# Fitting an antibody to the helical face of a DUF3024 protein

The binder covers a mostly helical surface on a DUF3024 domain-containing protein from Paenibacillaceae, where leucines and aromatic residues lie among acidic and basic side chains. The binder is an antibody Fv, numbered sequentially along each chain rather than by an antibody convention.

Target sequence: MDPFTIRRLGKLLDGYIDLKVPREVRASVRLKYAWDGDRLTLSEERPDYGSRQWTRTAIAQFRLERGIWSVYALDDDGEWSLVPSITPCPDFERQLERVELDREGVFWTSPALIN

Starting design: VH: EVQLVQSGAEVKKPGSSVKVSCKASGYTFRSYSISWVRQAPGQGLEWMGVISPLFGITNYAQKFQGRVTITADESTSTAYMELSSLRSEDTAVYYCARSELFSPDALEYWGQGTLVTVSS VL: NFMLTQPHSVSESPGKTVTISCTRSSGSIGDGSVQWYQQRPGSAPTTVIYEDNERPSGVPDRFSGSIDSSSNSASLTISGLKTEDEADYYCQSRDSSTRYLVFGGGTKLTVL

Computed backbone of the complex, before any changes:
Amino acid sequence: MDPFTIRRLGKLLDGYIDLKVPREVRASVRLKYAWDGDRLTLSEERPDYGSRQWTRTAIAQFRLERGIWSVYALDDDGEWSLVPSITPCPDFERQLERVELDREGVFWTSPALIN
Amino acid sequence: EVQLVQSGAEVKKPGSSVKVSCKASGYTFRSYSISWVRQAPGQGLEWMGVISPLFGITNYAQKFQGRVTITADESTSTAYMELSSLRSEDTAVYYCARSELFSPDALEYWGQGTLVTVSS
Amino acid sequence: NFMLTQPHSVSESPGKTVTISCTRSSGSIGDGSVQWYQQRPGSAPTTVIYEDNERPSGVPDRFSGSIDSSSNSASLTISGLKTEDEADYYCQSRDSSTRYLVFGGGTKLTVL
């Protein structure tokens, strides 16, 4: 992934996270993202009291191919599957909006972040 | 085409409130933020606040905190700005403007403006 | 919290080039993207530059934007001036800490 795209999408994700996770709850829940090549994984983190570490749970994965963003969710087997209601498109902000809307209920399954 | 159409001019007395509407068309309303900007006669542009309709979250300039309320109604694709406890110095043209949902730095499209006159 | 300072007015002849400055009072001009708006008398503003140097569709390439870190300023440059360029011009940036949009005081451009 080129550095310009990383910076641009970082601004969008930071804006999204700032809206999604109110400052008063950030001691108990975080949203993080990480690049792996042309794949961007959005994850939720929560404190694990037993280990005194943050436990990470993957929420969504965005995959770029030929300028088109596809959106994946974990299925019941723990495998990444393309979300049928989210048509691949070049507009990352729209794909992130669709993850927030979560029309199929496949991204935000924890009660703590269900709006 | 993207359009923002605002309600008509208003004349108000000091101490009253005004509510200006901004009807959006030509795009998916929840996918963008709406800011409100005012301009007193012969003066510059002054940002008042923004609403992100997807979350229903607002951010107001400190000057207007406690007097301004910005709302959005997705079912009618309409944003509203209400300003209370009006003073003569609130006489201005009030604009709505659209920005990106998660990175609302730029005001891309502007409404035609609504003149609000506050006089006794 | 910062202010954006613009000259009150500038003037130049048709066909020439004018530069309008926008100086940030505190923090770095590079900390936020800079927008430029054109406002003709009696009309709503329109965007002529966003993200420091990008032009919206339909804005002529004789409009350009730039950033100068050494003077902590942004500039709008209009080349090949036309009489229709006569307007008020506002710079704007976003304060990332407050998420406020901050406007410059505006510059009246006169084309003689």

Nothing here is measured in a lab: every structure and outcome is a computed prediction. Each variant is built on and compared with the working design, the best so far, and its changes are dropped unless it takes over that role.

## The heavy-chain loops

Problem: Heavy-chain S103, in CDR-H3, rests against target L12. Will S103L let the binder engage the target more strongly?

Solution: Yes, more strongly in the prediction, and this variant becomes the working design. The leucine keeps target L12 and adds K11, probably because its larger nonpolar side chain can cover the lysine's hydrocarbon stem.

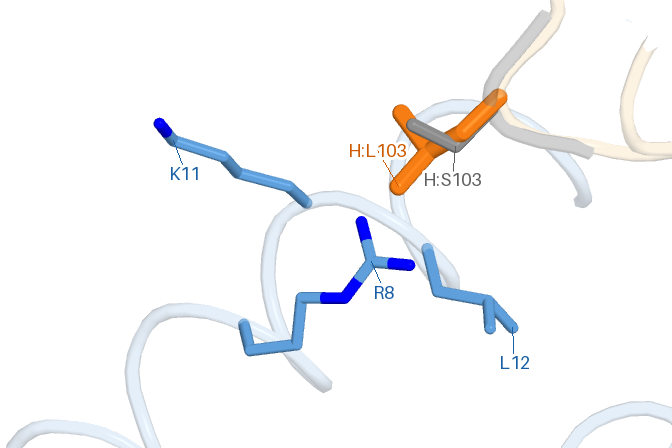
Heavy-chain S103L beside target R8, K11 and L12, with the old side chain gray, the new one orange and target residues blue. The close-ups each come from a single predicted structure, whose polar contacts are dashed; the text goes by what most predictions agree on, which may be fewer bonds.

Problem: Heavy-chain R30Y + F55I + E100Y alters all three loops. R30 pairs with target E97 and touches L101, F55 lies against target Y16, L19, K20 and E100, and the binder's own E100 sits near the like-charged target E93. Does the grip weaken or strengthen?

Solution: The predicted grip weakens greatly. No reliable pose emerges, so the new contacts are unknown. Losing a salt bridge and a well-packed ring could both matter.

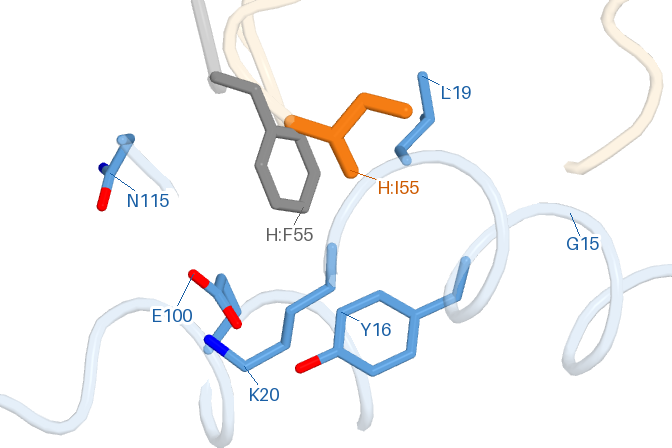
Heavy-chain F55I, overlaid on the earlier pose, with target G15, Y16, L19, K20, E100 and N115.

Problem: In heavy-chain Y32R + S33A + E100G, the original Y32 grazes target R94, S33 has no steady partner, and E100 neighbors target E93. Is this bad news for binding?

Solution: Yes, predicted binding suffers badly, and the binder cannot be placed with confidence. Arginine may repel target R94, or glycine may loosen CDR-H3.

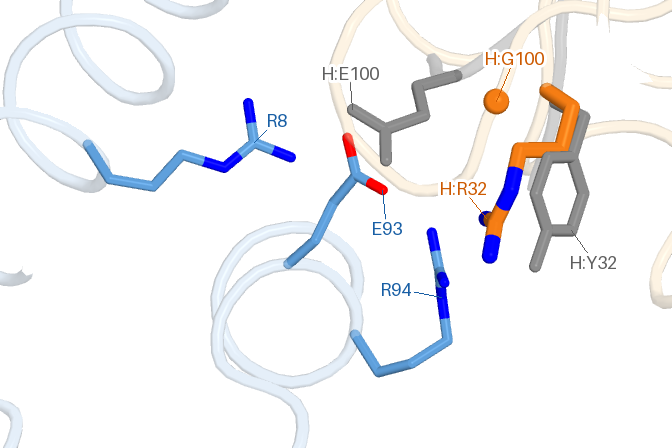
Heavy-chain E100G + Y32R, overlaid on the earlier pose, with target R8, E93 and R94.

Problem: Heavy-chain I57, in CDR-H2, leans on target L19. Tighter or looser binding after I57K?

Solution: Neither, really, as modelled, so isoleucine stays. Lysine hydrogen-bonds to the backbone of target L19, apparently an even trade for the nonpolar contact.

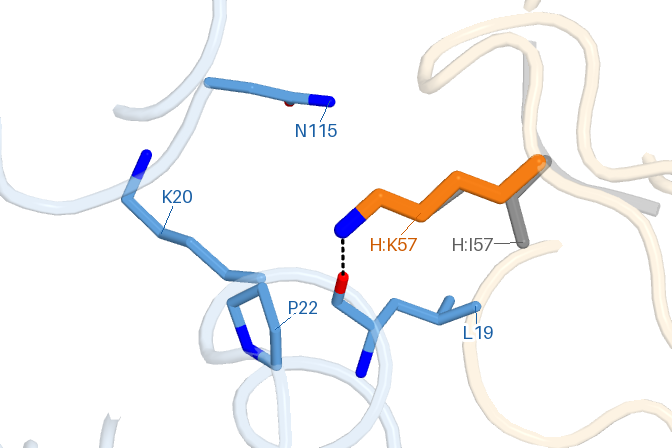
Heavy-chain I57K with target L19, K20, P22 and N115.

Problem: Heavy-chain Y32 skims target R94 and I57 meets target L19. Heavy-chain F102 nestles among target L12, Y16, E93, L96 and E97. Will Y32R + I57V + F102N strengthen engagement?

Solution: No, computed engagement is far weaker, with no dependable pose. Putting a small polar amide in the ring's place is a likely cause, though the three changes cannot be separated.

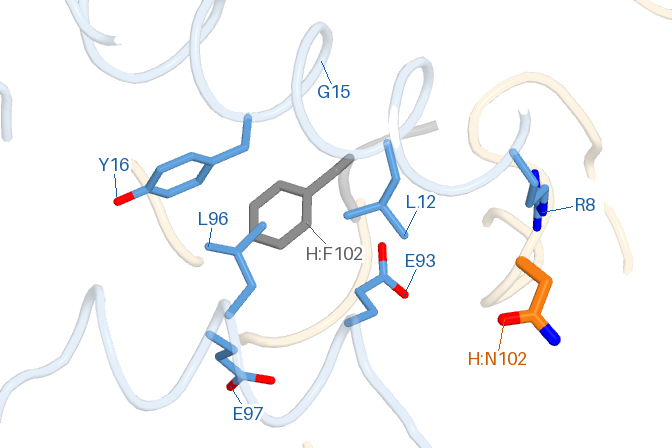
Heavy-chain F102N, overlaid on the earlier pose, with target L12, Y16, E93, L96 and E97.

## Where CDR-L1 and CDR-H3 meet the target

Problem: Heavy-chain L103 covers target K11 and L12, while light-chain G32, in CDR-L1, makes no lasting contact. Does heavy-chain L103N + light-chain G32D weaken or strengthen the grip?

Solution: It strengthens the predicted grip, and both changes enter the working design. The asparagine only brushes target K11, L12 and E93, and the aspartate just reaches K11. These contacts do not explain the gain, though added negative charge may suit this basic stretch of helix.

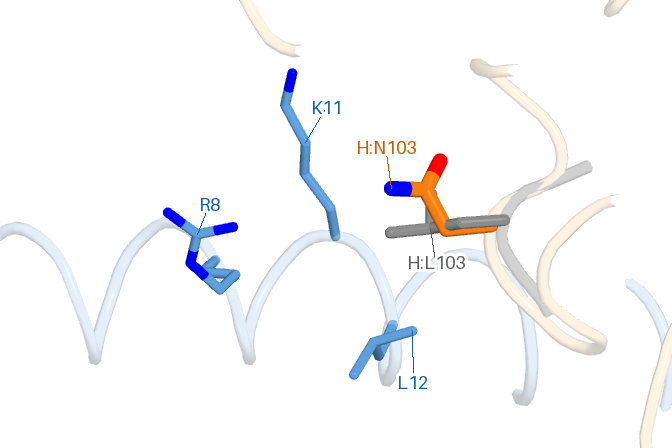
Heavy-chain L103N with target R8, K11 and L12.

Problem: Light-chain S33 makes glancing contact with target K11. Is S33E bad news for binding?

Solution: Yes, modelled binding suffers, even though the glutamate forms a salt bridge with target K11. That particular pairing may not repay the cost of drawing both charges away from water.

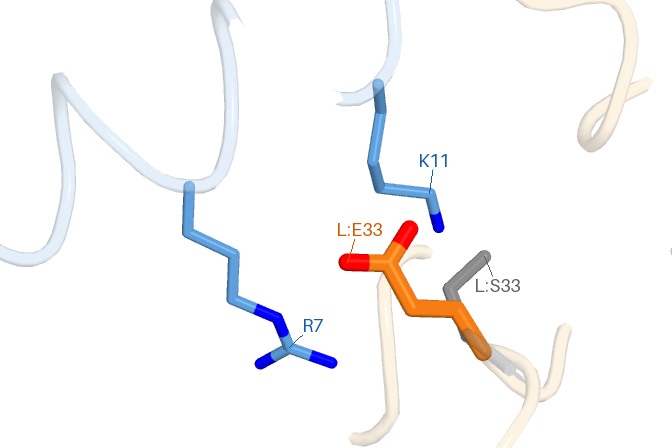
Light-chain S33E with target R7 and K11.

## Around target L19 and E93

Problem: Heavy-chain Y32 lightly touches target R94, and heavy-chain F55 spans target Y16, L19, K20 and E100. Tighter or looser after Y32W + F55I?

Solution: Much looser, by prediction. Tryptophan still only grazes target R94, while isoleucine loses target Y16 and K20. Heavy-chain L54 gains target E97, but heavy-chain F102 loses target L12, and light-chain E51 loses its salt bridge to target R8. A branched side chain probably fills the ring's space poorly, although the tryptophan may share the blame.

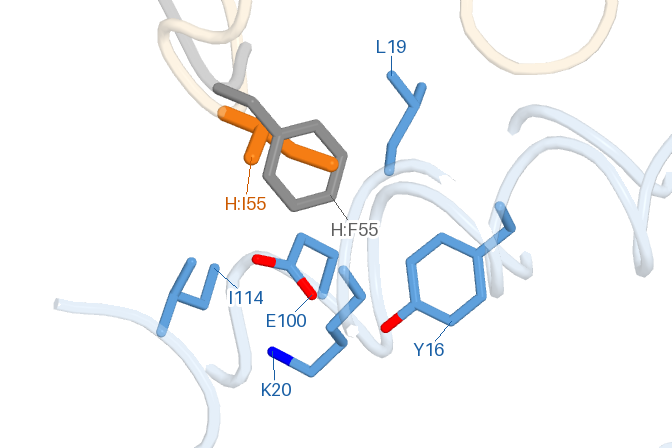
Heavy-chain F55I with target Y16, L19, K20, E100 and I114.

Problem: Heavy-chain I57 still rests on target L19. Will I57K make the current working design engage more strongly?

Solution: No, about as strongly in the model, so it is not kept. Lysine both lies against target L19 and bonds to its backbone, and heavy-chain F102 also reaches L19. The extra contacts seem to add little.

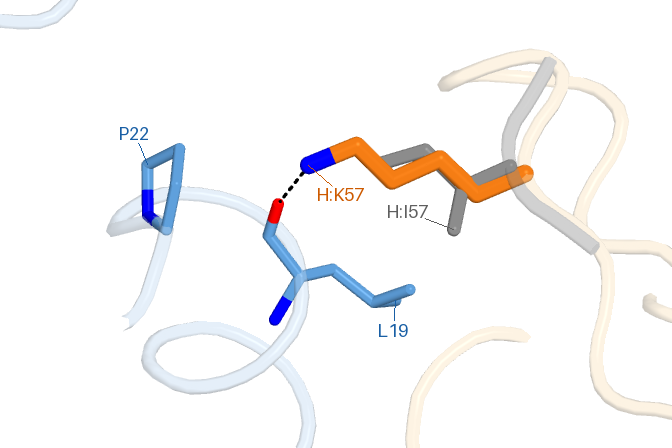
Heavy-chain I57K with target L19 and P22.

Problem: Heavy-chain E100 lies close to another acid, target E93. Does the shorter side chain of E100D weaken or strengthen the grip?

Solution: It sharply weakens the computed grip and leaves the pose uncertain. The charge is unchanged, so reach or loop shape may matter in this background, but the contacts offer no explanation.

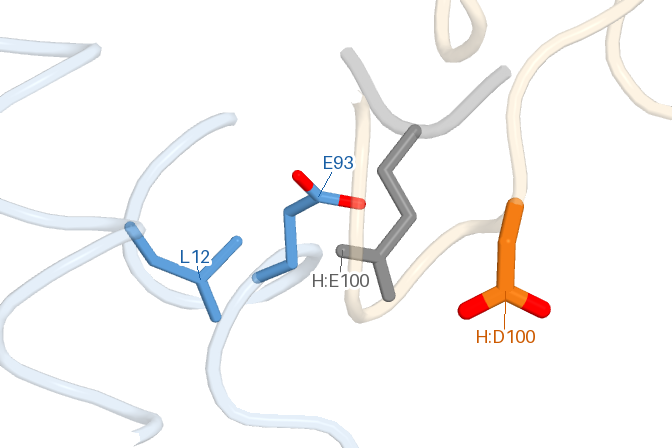
Heavy-chain E100D, overlaid on the earlier pose, with target L12 and E93.

## Along the target's N-terminal helix

Problem: Heavy-chain I57 sits on target L19, heavy-chain N103 brushes target K11, L12 and E93, and light-chain S33 grazes target K11. Is heavy-chain I57K + N103L + light-chain S33E bad news?

Solution: No, good news: predicted binding rises, and all three changes join the working design. The lysine touches target L19 and bonds to its backbone, and the leucine covers target R8, K11 and L12. The glutamate now lies against target F4 and R8, forming a salt bridge with R8. Heavy-chain D105 also pairs with that arginine, and light-chain D31 gains a backbone hydrogen bond to target K11.

Neither I57K nor S33E helps alone, so the changes may cooperate, perhaps by gathering acids and a nonpolar surface around target R8.

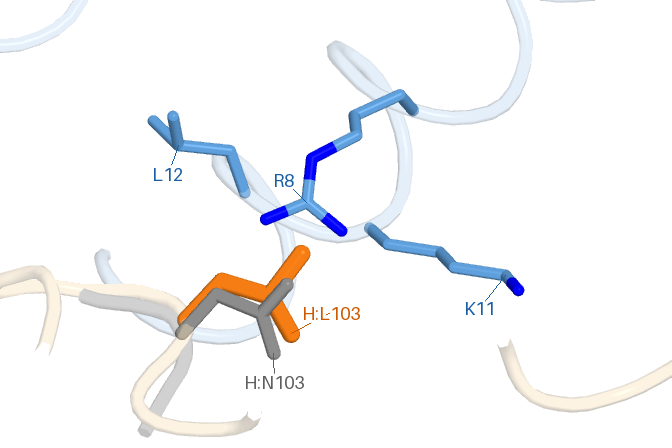
Heavy-chain N103L with target R8, K11 and L12.

Problem: In the heavy chain, K57 holds target L19, E100 now pairs with target R8, and L103 covers target R8, K11 and L12. Tighter or looser after K57R + E100R + L103G?

Solution: Far looser, as computed. Heavy-chain R57 meets target L19 and P22, while R100 rests on target E93 and G103 makes a backbone hydrogen bond to it. Target R8 loses its salt bridges to heavy-chain positions 100 and 105 and light-chain E33, which plausibly outweighs the new contacts.

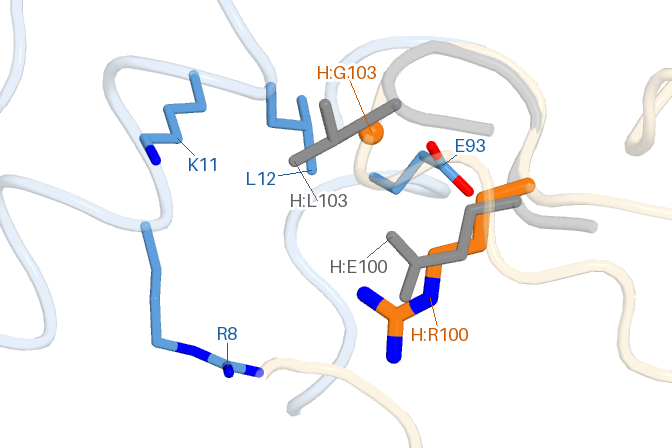
Heavy-chain E100R + L103G with target R8, K11, L12 and E93.

Problem: Heavy-chain K57 bonds to the backbone of target L19, and light-chain R99, in CDR-L3, has faint contact with target D18. Will heavy-chain K57M + light-chain R99Y engage the target more strongly?

Solution: No, much less strongly in the prediction, which gives no trustworthy pose. Methionine cannot donate the lysine's hydrogen bond, and tyrosine lacks the charge that attracts target D18, but such modest contacts hardly account for so large a drop.

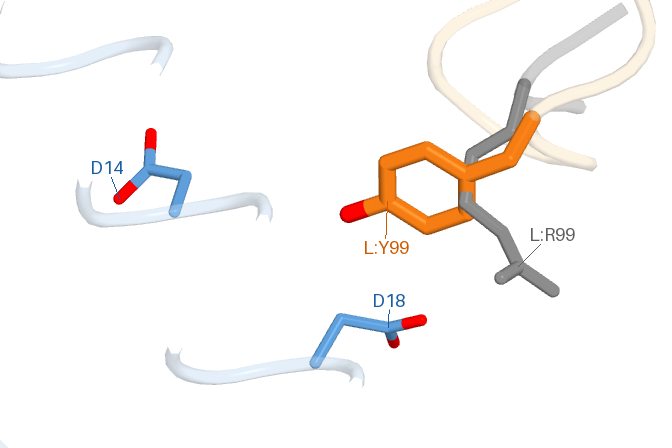
Light-chain R99Y with target D14 and D18.

Problem: Light-chain E33 lies against target F4 and pairs with target R8. Does E33D weaken or strengthen the grip?

Solution: It weakens the modelled grip. The aspartate pairs with target K11 instead. Heavy-chain L103 and D105 lose target R8, and light-chain D31 loses its bond to target K11. Glutamate's extra carbon probably supplies the reach to the arginine.

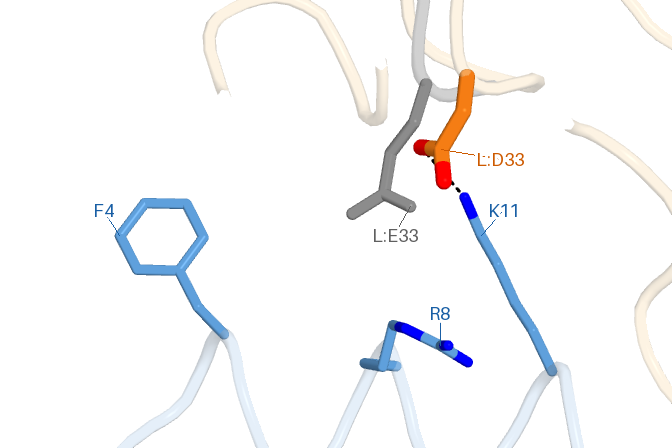
Light-chain E33D with target F4, R8 and K11.

Problem: Heavy-chain K57 contacts target L19, and light-chain E33 contacts target F4 and R8. Is heavy-chain K57R + light-chain E33D bad news?

Solution: Yes, binding is expected to suffer. The arginine lies across target L19 and P22, the aspartate again turns to target K11, and heavy-chain E100, L103 and D105 all lose target R8. E33D is the likelier cause, since it is harmful alone.

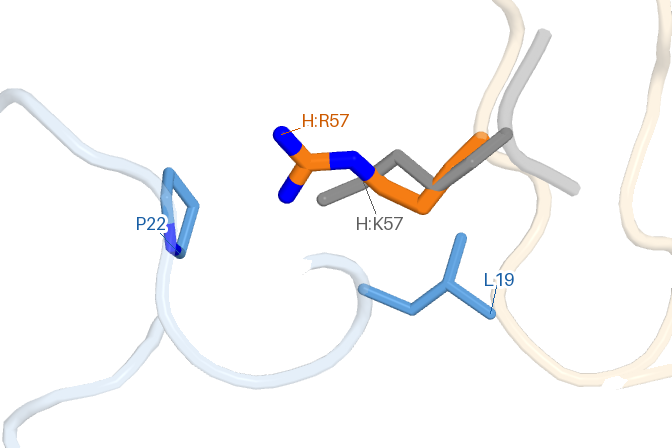
Heavy-chain K57R with target L19 and P22.

Problem: Heavy-chain K57 holds target L19, while heavy-chain E100 and light-chain E33 both pair with target R8. Tighter or looser after heavy-chain K57I + E100D + light-chain E33Y?

Solution: Neither, really, by prediction, so the working design stands. Isoleucine rests on target L19, aspartate keeps the bridge to target R8, and tyrosine settles against target R7 and K11. Heavy-chain S52, L103 and D105 lose target L19, L12 and R8, respectively. The ring's packing may offset these losses, and the tolerance of E100D here suggests that its cost depends on its neighbors.

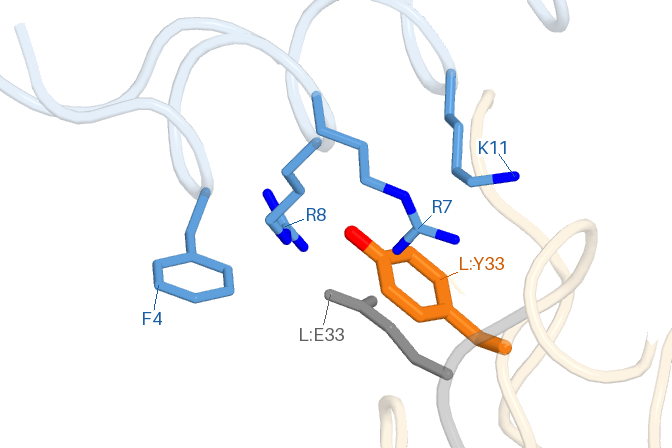
Light-chain E33Y with target F4, R7, R8 and K11.

Problem: Heavy-chain Y32 skims target R94, and heavy-chain D105 forms a salt bridge with target R8. Will Y32D + D105Q strengthen engagement?

Solution: No, predicted engagement is far weaker, and no pose is convincing. Glutamine removes a charged partner of target R8, while the new aspartate may sit badly near target E93 and E97. Either change could be responsible.

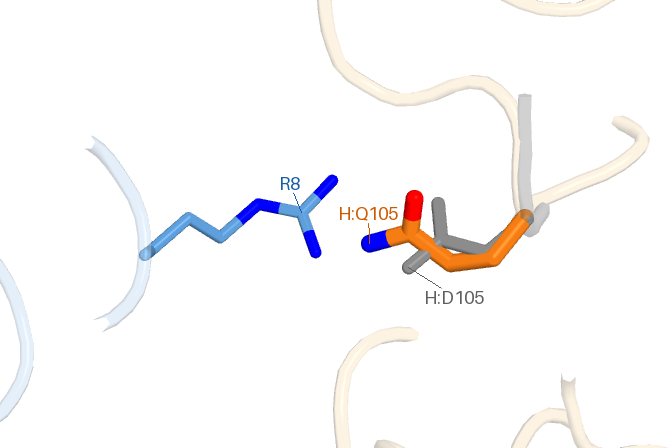
Heavy-chain D105Q, overlaid on the earlier pose, with target R8.

## The whole interface

The best design carries heavy-chain I57K + S103L and light-chain G32D + S33E, and is predicted to bind far better than the start.

Final design: VH: EVQLVQSGAEVKKPGSSVKVSCKASGYTFRSYSISWVRQAPGQGLEWMGVISPLFGKTNYAQKFQGRVTITADESTSTAYMELSSLRSEDTAVYYCARSELFLPDALEYWGQGTLVTVSS VL: NFMLTQPHSVSESPGKTVTISCTRSSGSIGDDEVQWYQQRPGSAPTTVIYEDNERPSGVPDRFSGSIDSSSNSASLTISGLKTEDEADYYCQSRDSSTRYLVFGGGTKLTVL

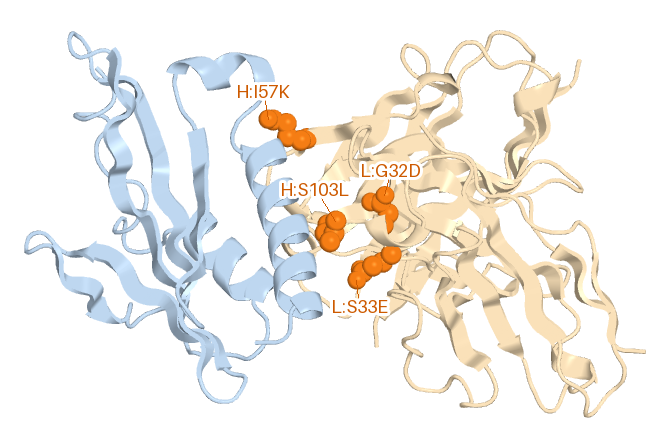
The whole final complex, with the target pale blue, the binder pale orange and side chains that differ from the start as orange spheres.

The predictions favor an aromatic core, with heavy-chain F102 among target L12, Y16 and L96, and heavy-chain F55 against target Y16, L19 and K20. Beside it, heavy-chain L54 covers target E100 and L101, and heavy-chain R30 and S31 make polar contacts with target E97.

They also favor acids around target R8, supplied by heavy-chain E100 and D105 and light-chain E33 and E51, with heavy-chain L103 packed alongside. Heavy-chain position 57 is more forgiving, accepting isoleucine or lysine against target L19.

The clearest thing to avoid is an acid at light-chain position 33 that pairs with target K11 instead of R8. Shortening heavy-chain E100 is risky and depends on context. Variants that remove its charge, or replace heavy-chain Y32, F55, F102 or D105 or light-chain R99, all fare much worse in the predictions, although each carries several changes and none isolates a single cause.